# Side-chain swaps in a minibinder against 7,8-dihydroneopterin aldolase

A tryptophan on a β-strand, the only one in the target sequence, marks the binding site on 7,8-dihydroneopterin aldolase from unclassified Armatimonadota. A short helix and a proline-rich loop complete the surface facing a helical minibinder of 67 residues. All structures and binding outcomes here are computational predictions rather than measurements.

Target sequence: MATYNVTVTGLEFYGHHGVSAAEREVGHWFAVDLDLLVVGNGPLTDELTDTVDYGAAARVAHEIGTSTSYRLVERLAQHMGEAVLAQFDLVQAVEITLDKLAPPVSVPVRSTGVRLVVTRTVE

Starting binder: MTPLEQFIEEMRRLAREGDLDGILAVQNAYYEWAAAQGGADPRDVREFQDAFYAASRAGYARWMELQ

Here is the predicted structure of the unmutated complex.
Amino acid sequence: MATYNVTVTGLEFYGHHGVSAAEREVGHWFAVDLDLLVVGNGPLTDELTDTVDYGAAARVAHEIGTSTSYRLVERLAQHMGEAVLAQFDLVQAVEITLDKLAPPVSVPVRSTGVRLVVTRTVE
Amino acid sequence: MTPLEQFIEEMRRLAREGDLDGILAVQNAYYEWAAAQGGADPRDVREFQDAFYAASRAGYARWMELQ
Repeated sequence: MATYNVTVTGLEFYGHHGVSAAEREVGHWFAVDLDLLVVGNGPLTDELTDTVDYGAAARVAHEIGTSTSYRLVERLAQHMGEAVLAQFDLVQAVEITLDKLAPPVSVPVRSTGVRLVVTRTVE
Repeated sequence: MTPLEQFIEEMRRLAREGDLDGILAVQNAYYEWAAAQGGADPRDVREFQDAFYAASRAGYARWMELQ
């Protein structure tokens, strides 16, 4: 069994998230990175079923980003992490880096955002 | 000139003046205008977001010259 990270980098989506009503009505472009901590045999067996499909993980995050509307990017990122854990049993933790592009600040900033980790709860 | 082009040109004008607060005010005005229209095409919003960042950088460079 191996421990490794499966990543999705630079996933862009159009989403209706923000504190202001205008932001939620109109929408913005966001970017998200996923870093999935995987424990599995994929590196040893070369079998797709022994690892995590990064395309499928990207689609989970994209669906949530485009189908929900939250005030806080932290809440959106938490939901994405929970959904990845719920769908991919081999994922032990997921780090989400979620950025609002061209944020409303008066100095030149490419993006502002959050980075958070959602970890599988052990029962 | 389309409304999107008008917002972008105003940001560029303000950037040539180094007016950082003015550029931010145009972004606020764009989103209020777009909300009043019932939303915007995501392609237009992409173009606006890119232009806003470019204007912010150009405006900051000019602002530095004027200090």

At the start, binder helix 3 crosses the target's strand residues E12, Y14 and W29 and continues along its loop, A102 to R110. Binder helix 2 spans that loop and the target helix bearing A22, E25 and V26. Each step applies one or more swaps to the working design, the best binder so far.

## The proline-rich loop

Step 1 makes L24Q/S56Y, where binder L24 rests on target P104, V105 and S106, and binder S56 on target P108. After these swaps, the binder is predicted to hold the target far more loosely than the working design does, and both are dropped. No reliable bound arrangement emerges, so neither swap can be singled out.

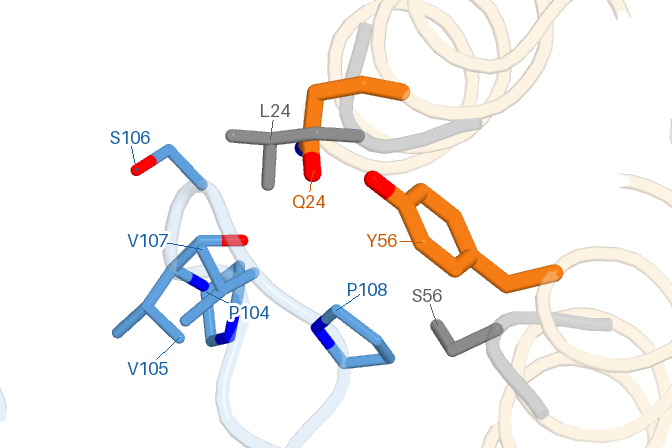
L24Q/S56Y beside target P104 to P108, with old side chains in gray, new ones in orange and target residues in blue. In every panel, a dashed line is a polar contact in that particular model; the description keeps to bonds found in a majority of the models.

Step 2, E9A/L24Q, pairs the same swap of the loop-facing leucine with one at binder E9, which has no lasting target contact. This binder is expected to engage the target less tightly than the working design and is set aside. Its Q24 only grazes the loop, while its A9 remains outside the interface. Lost nonpolar packing at position 24 is the likely cause, although L24Q is not isolated.

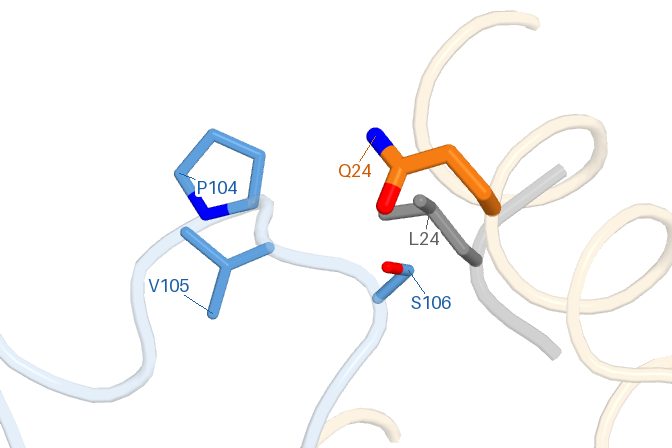
L24Q beside target P104, V105 and S106.

## The strands and the neighboring helix

Step 3, R46V, replaces a helix 3 arginine that forms a salt bridge with target E12 and lies against target W29. The variant is predicted to leave the binder far less able to bind and is discarded. The complex is too uncertain for new contacts to be read. A short, β-branched valine may cover the tryptophan poorly or unsettle the helix.

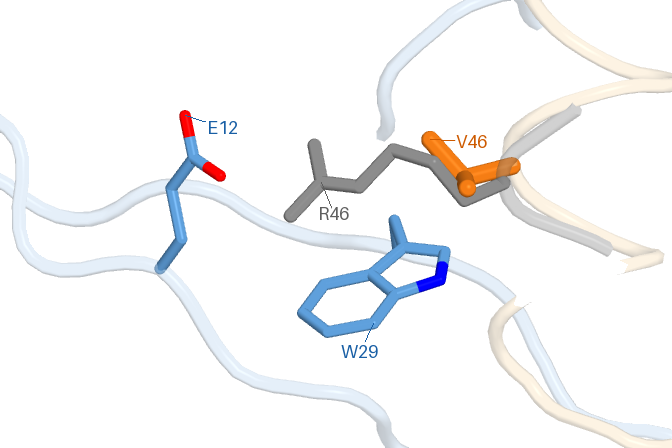
R46V beside target E12 and W29.

Step 4 makes Q27L/A35H in helix 2. Binder Q27 hydrogen-bonds to the backbone of target A102 and touches target P104, while binder A35 meets target A22 and E25. The modelled hold is about as tight as that of the working design, which stays unchanged. Both new side chains preserve the packing, but leucine cannot make the hydrogen bond, suggesting that it is dispensable or that its loss is offset.

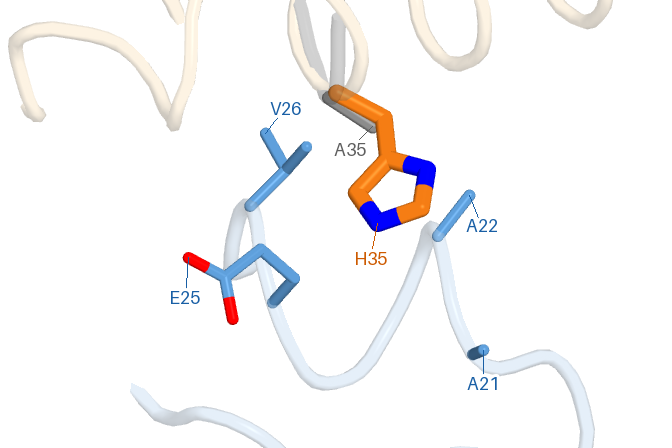
A35H beside target A21, A22, E25 and V26.

Step 5, P42E, alters a helix 3 proline that sits against target Y14 and W29 and hydrogen-bonds to the latter through its backbone. The binder bearing it is predicted to engage the target about as tightly as the working design and is not adopted. Glutamate retains all these contacts, so they apparently do not require the proline ring.

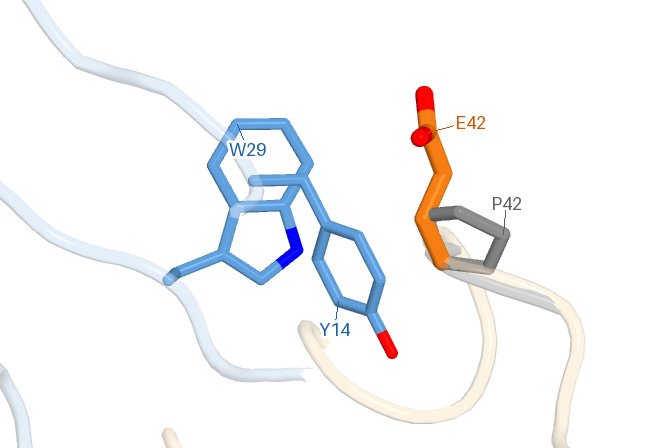
P42E beside target Y14 and W29.

## The flanks of the loop

Step 6 makes L20P/R57E, at binder residues that only brush target S106 and P108, respectively. The variant is expected to leave the binder better able to bind and becomes the working design. The new residues remain peripheral, but binder Y53 now packs against target P108, and binder Y60 against target V107. Proline may suit the beginning of helix 2, or glutamate the charge near target R110, but their contributions cannot be separated.

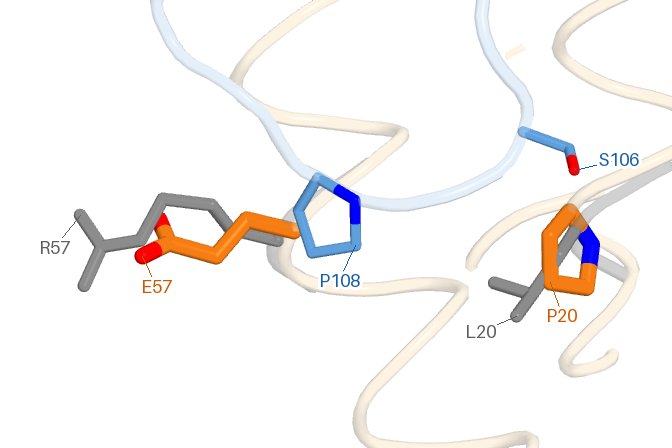
L20P/R57E beside target S106 and P108.

Step 7 makes F52L/S56F in helix 3. Binder F52 rests on target A102, and binder S56 now skims target V105 to P108. After these swaps, the computed hold is far looser than the working design's, and neither is kept. Binder L52 hardly reaches target A102, though binder F56 meets target V105, S106 and P108, and binder Y31 gains contacts around the target helix. Losing the ring at 52, crowding at 56, or both may outweigh these additions.

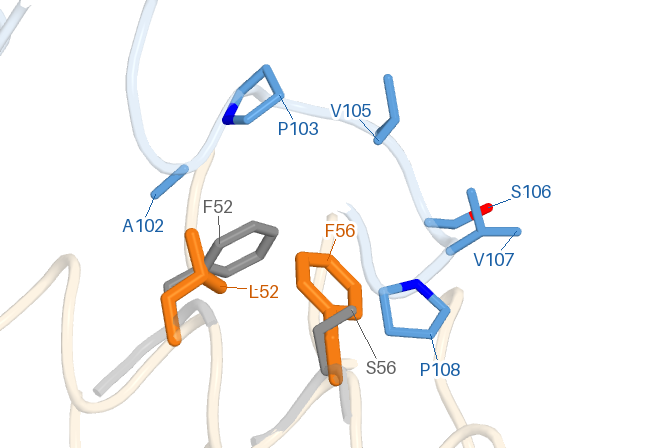
F52L/S56F beside target A102, P103 and V105 to P108.

Step 8, E32I/E57Y, replaces binder glutamates that lightly touch target A22 and P108, respectively. This binder is predicted to engage the target less tightly than the working design and is dropped. Its I32 remains marginal and its Y57 settles on target P108, but the packing gained in step 6 disappears, as does a hydrogen bond from binder Y31 to target H28. The new tyrosine may displace its neighbors, although either swap could be responsible.

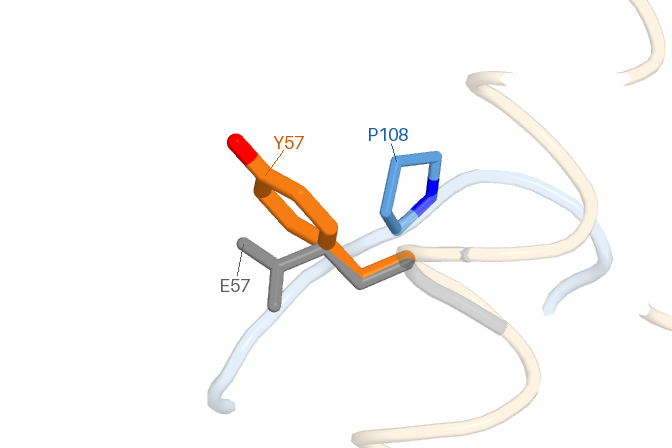
E57Y beside target P108.

Step 9, F52H, changes only the binder ring that lies on target A102. The variant is expected to leave the binder less able to bind and is rejected. Histidine makes only glancing contact with target A102, P103 and V105, and binder Y53 loses its packing against target P108. This nonpolar stretch probably prefers the larger, more hydrophobic phenylalanine.

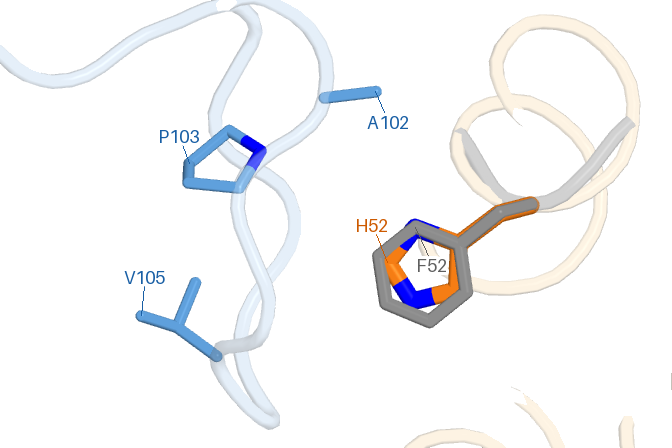
F52H beside target A102, P103 and V105.

## The target helix and the strand surface

Step 10, A34P, replaces a helix 2 alanine lying against target V26. After the swap, the binder is predicted to hold on more loosely than the working design, so alanine stays. Proline still meets that valine, and binder Y31 and F52 gain contacts, but binder Q27 loses its hydrogen bond to target A102. Proline lacks a backbone amide hydrogen and may distort the helix this far along it.

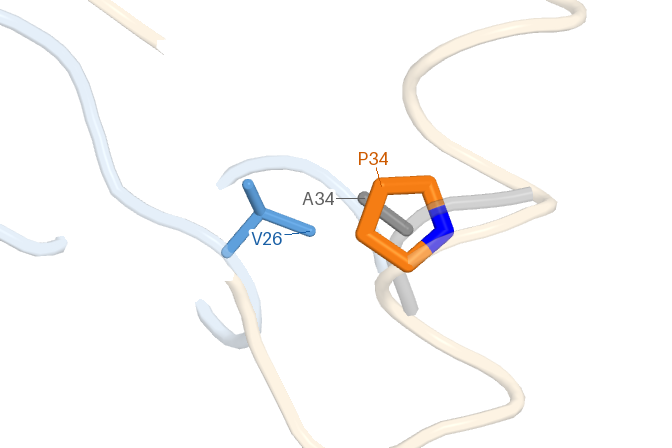
A34P beside target V26.

Step 11, A34R, puts a long, charged side chain at the same contact with target V26. The binder bearing it is modelled as engaging the target less tightly than the working design and is set aside. The valine contact persists and binder Y31 additionally reaches target E23, so the contacts do not explain the result. Both swaps at 34 are consistent with a preference for a small, helix-forming residue.

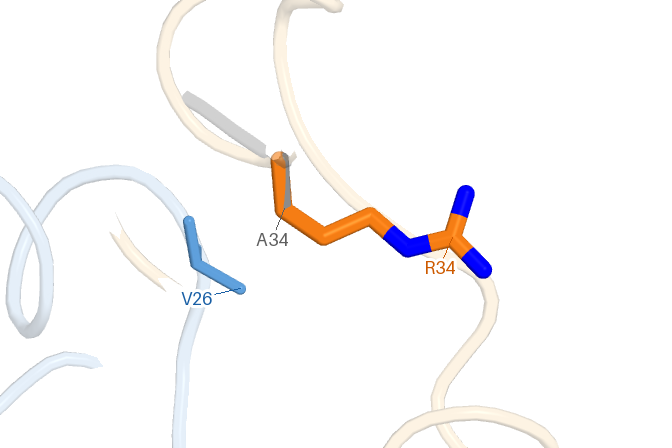
A34R beside target V26.

Step 12 makes P42E/D50E, changing the binder proline on target Y14 and W29 along with a helix 3 aspartate that has no persistent target contact. The variant is predicted to leave the binder about as able to bind, and the working design stands. Binder E42 again preserves the packing and backbone hydrogen bond, while binder E50 finds no steady partner, which probably explains the tolerance.

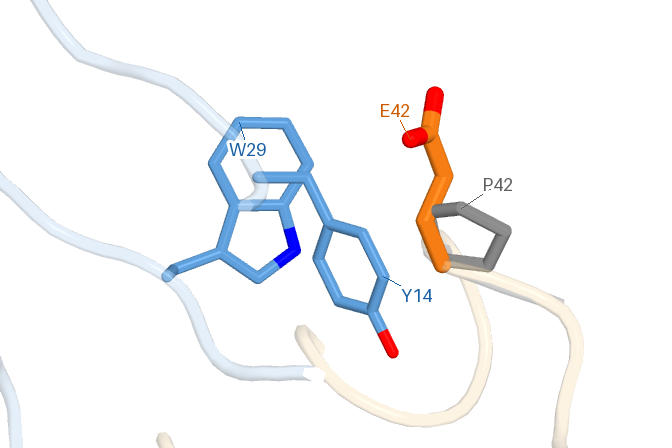
P42E beside target Y14 and W29.

## Around target H28 and W29

Step 13, Q27F, replaces the binder glutamine that touches target P104 and hydrogen-bonds to the backbone of target A102. After this swap, the binder is predicted to hold the target more tightly than the working design does, and Q27F is carried forward. The ring lies against both target H28 and P104. Binder Y31 gains packing against target A22 and E23 and a hydrogen bond to the backbone of target G27, while binder Q49 and F52 cease to pack against target A102. Aromatic contact with the histidine and proline rings plausibly outweighs the lost hydrogen bond.

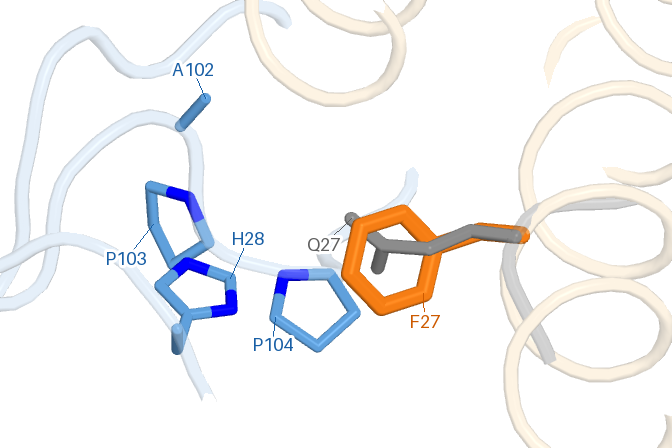
Q27F beside target H28, A102, P103 and P104.

Step 14, F27Y/R46I, alters both that ring on target H28 and P104 and the binder arginine contacting target E12 and W29. This binder is expected to engage the target less tightly than the working design and is discarded. Its Y27 keeps the packing and adds a hydrogen bond to target H28, while its I46 touches target W29 without a salt bridge. Isoleucine is β-branched like the valine of step 3, making it a plausible cause, but a cost from the tyrosine hydroxyl is not excluded.

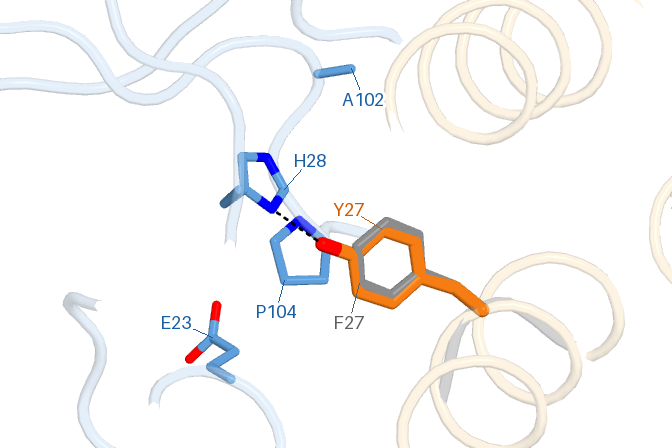
F27Y beside target E23, H28, A102 and P104.

Step 15, Y31L, removes a helix 2 tyrosine that lies against target A22, E23 and V26 and hydrogen-bonds to target H28 and the backbone of target G27. The variant is predicted to leave the binder about as able to bind and is not adopted. Leucine retains only the packing against target V26, suggesting that nonpolar cover there supplies much of this position's contribution.

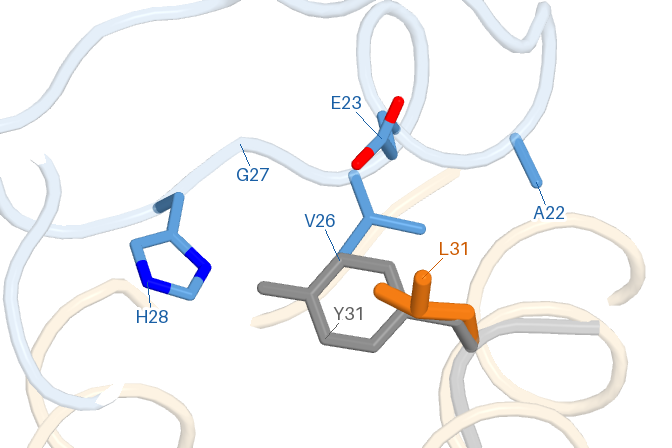
Y31L beside target A22, E23, V26, G27 and H28.

Step 16 makes E32D/R46H, where binder E32 grazes target A22 and binder R46 pairs with target E12 while covering target W29. The computed hold is about as tight as that of the working design, which is retained. Binder D32 stays marginal, and binder H46 keeps the tryptophan contact without the salt bridge. The bridge therefore seems dispensable, and histidine's flat ring may suit the tryptophan better than valine or isoleucine does.

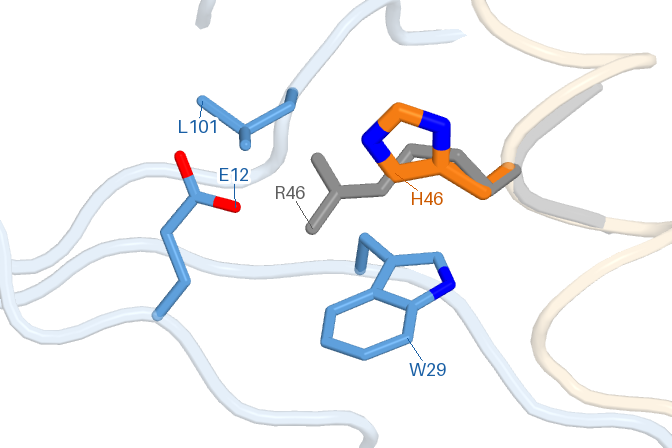
R46H beside target E12, W29 and L101.

Step 17, F27K, exchanges the binder ring on target H28 and P104 for a flexible, charged chain. The binder bearing it is predicted to engage the target far less tightly than the working design and is rejected. Lysine touches target P104 and restores the hydrogen bond to the backbone of target A102, but no longer packs against target H28. Elsewhere, binder D21 hydrogen-bonds to target S106, binder Q49 and F52 regain target A102, and binder F52 leaves target P104. Losing the ring and partly burying a charge probably cost more than the new contacts return.

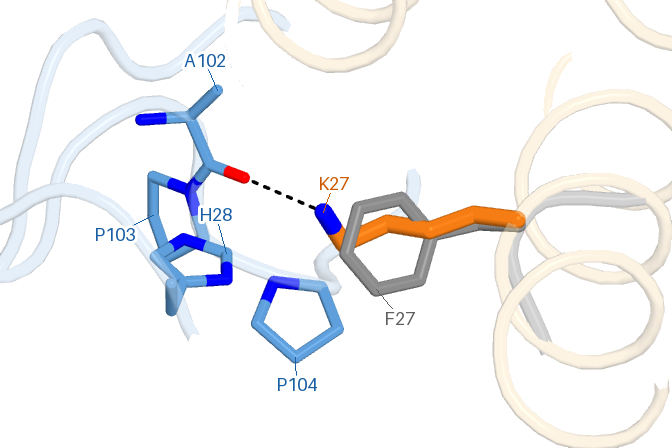
F27K beside target H28, A102, P103 and P104.

## The whole interface

The best design overall carries L20P/Q27F/R57E. It is predicted to bind far better than the starting binder, and its interface is modelled with confidence.

Final binder: MTPLEQFIEEMRRLAREGDPDGILAVFNAYYEWAAAQGGADPRDVREFQDAFYAASEAGYARWMELQ

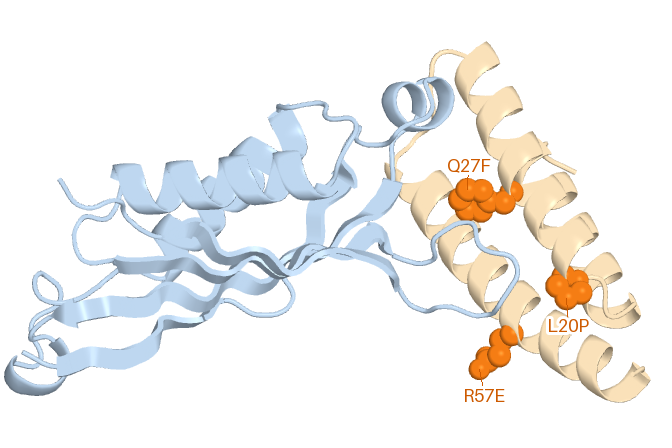
The final complex, with the target in pale blue, the binder in pale orange and the side chains changed by L20P/Q27F/R57E as orange spheres.

Along the target loop, the predictions favor nonpolar and aromatic packing from the binder: phenylalanine at 27 against target H28 and P104, phenylalanine at 52, and probably leucine at 24. Binder Y53 and Y60 extend this surface when P20 and E57 are present together. Both tyrosines, like binder V45 and Q49 on the strands, are part of the modelled interface but are never varied.

Over target W29, the predictions favor arginine at binder position 46 and tolerate histidine, while position 42 accepts proline or glutamate. Against target V26, they favor alanine at binder position 34 and accept tyrosine or leucine at 31. They disfavor lysine at 27, histidine at 52, proline or arginine at 34 and valine at 46. Paired swaps also cast doubt on glutamine at 24, isoleucine at 46, leucine at 52 and large rings at 56 or 57. Overall, predicted binding to this target appears to depend more on well-fitted nonpolar surfaces than on additional hydrogen bonds.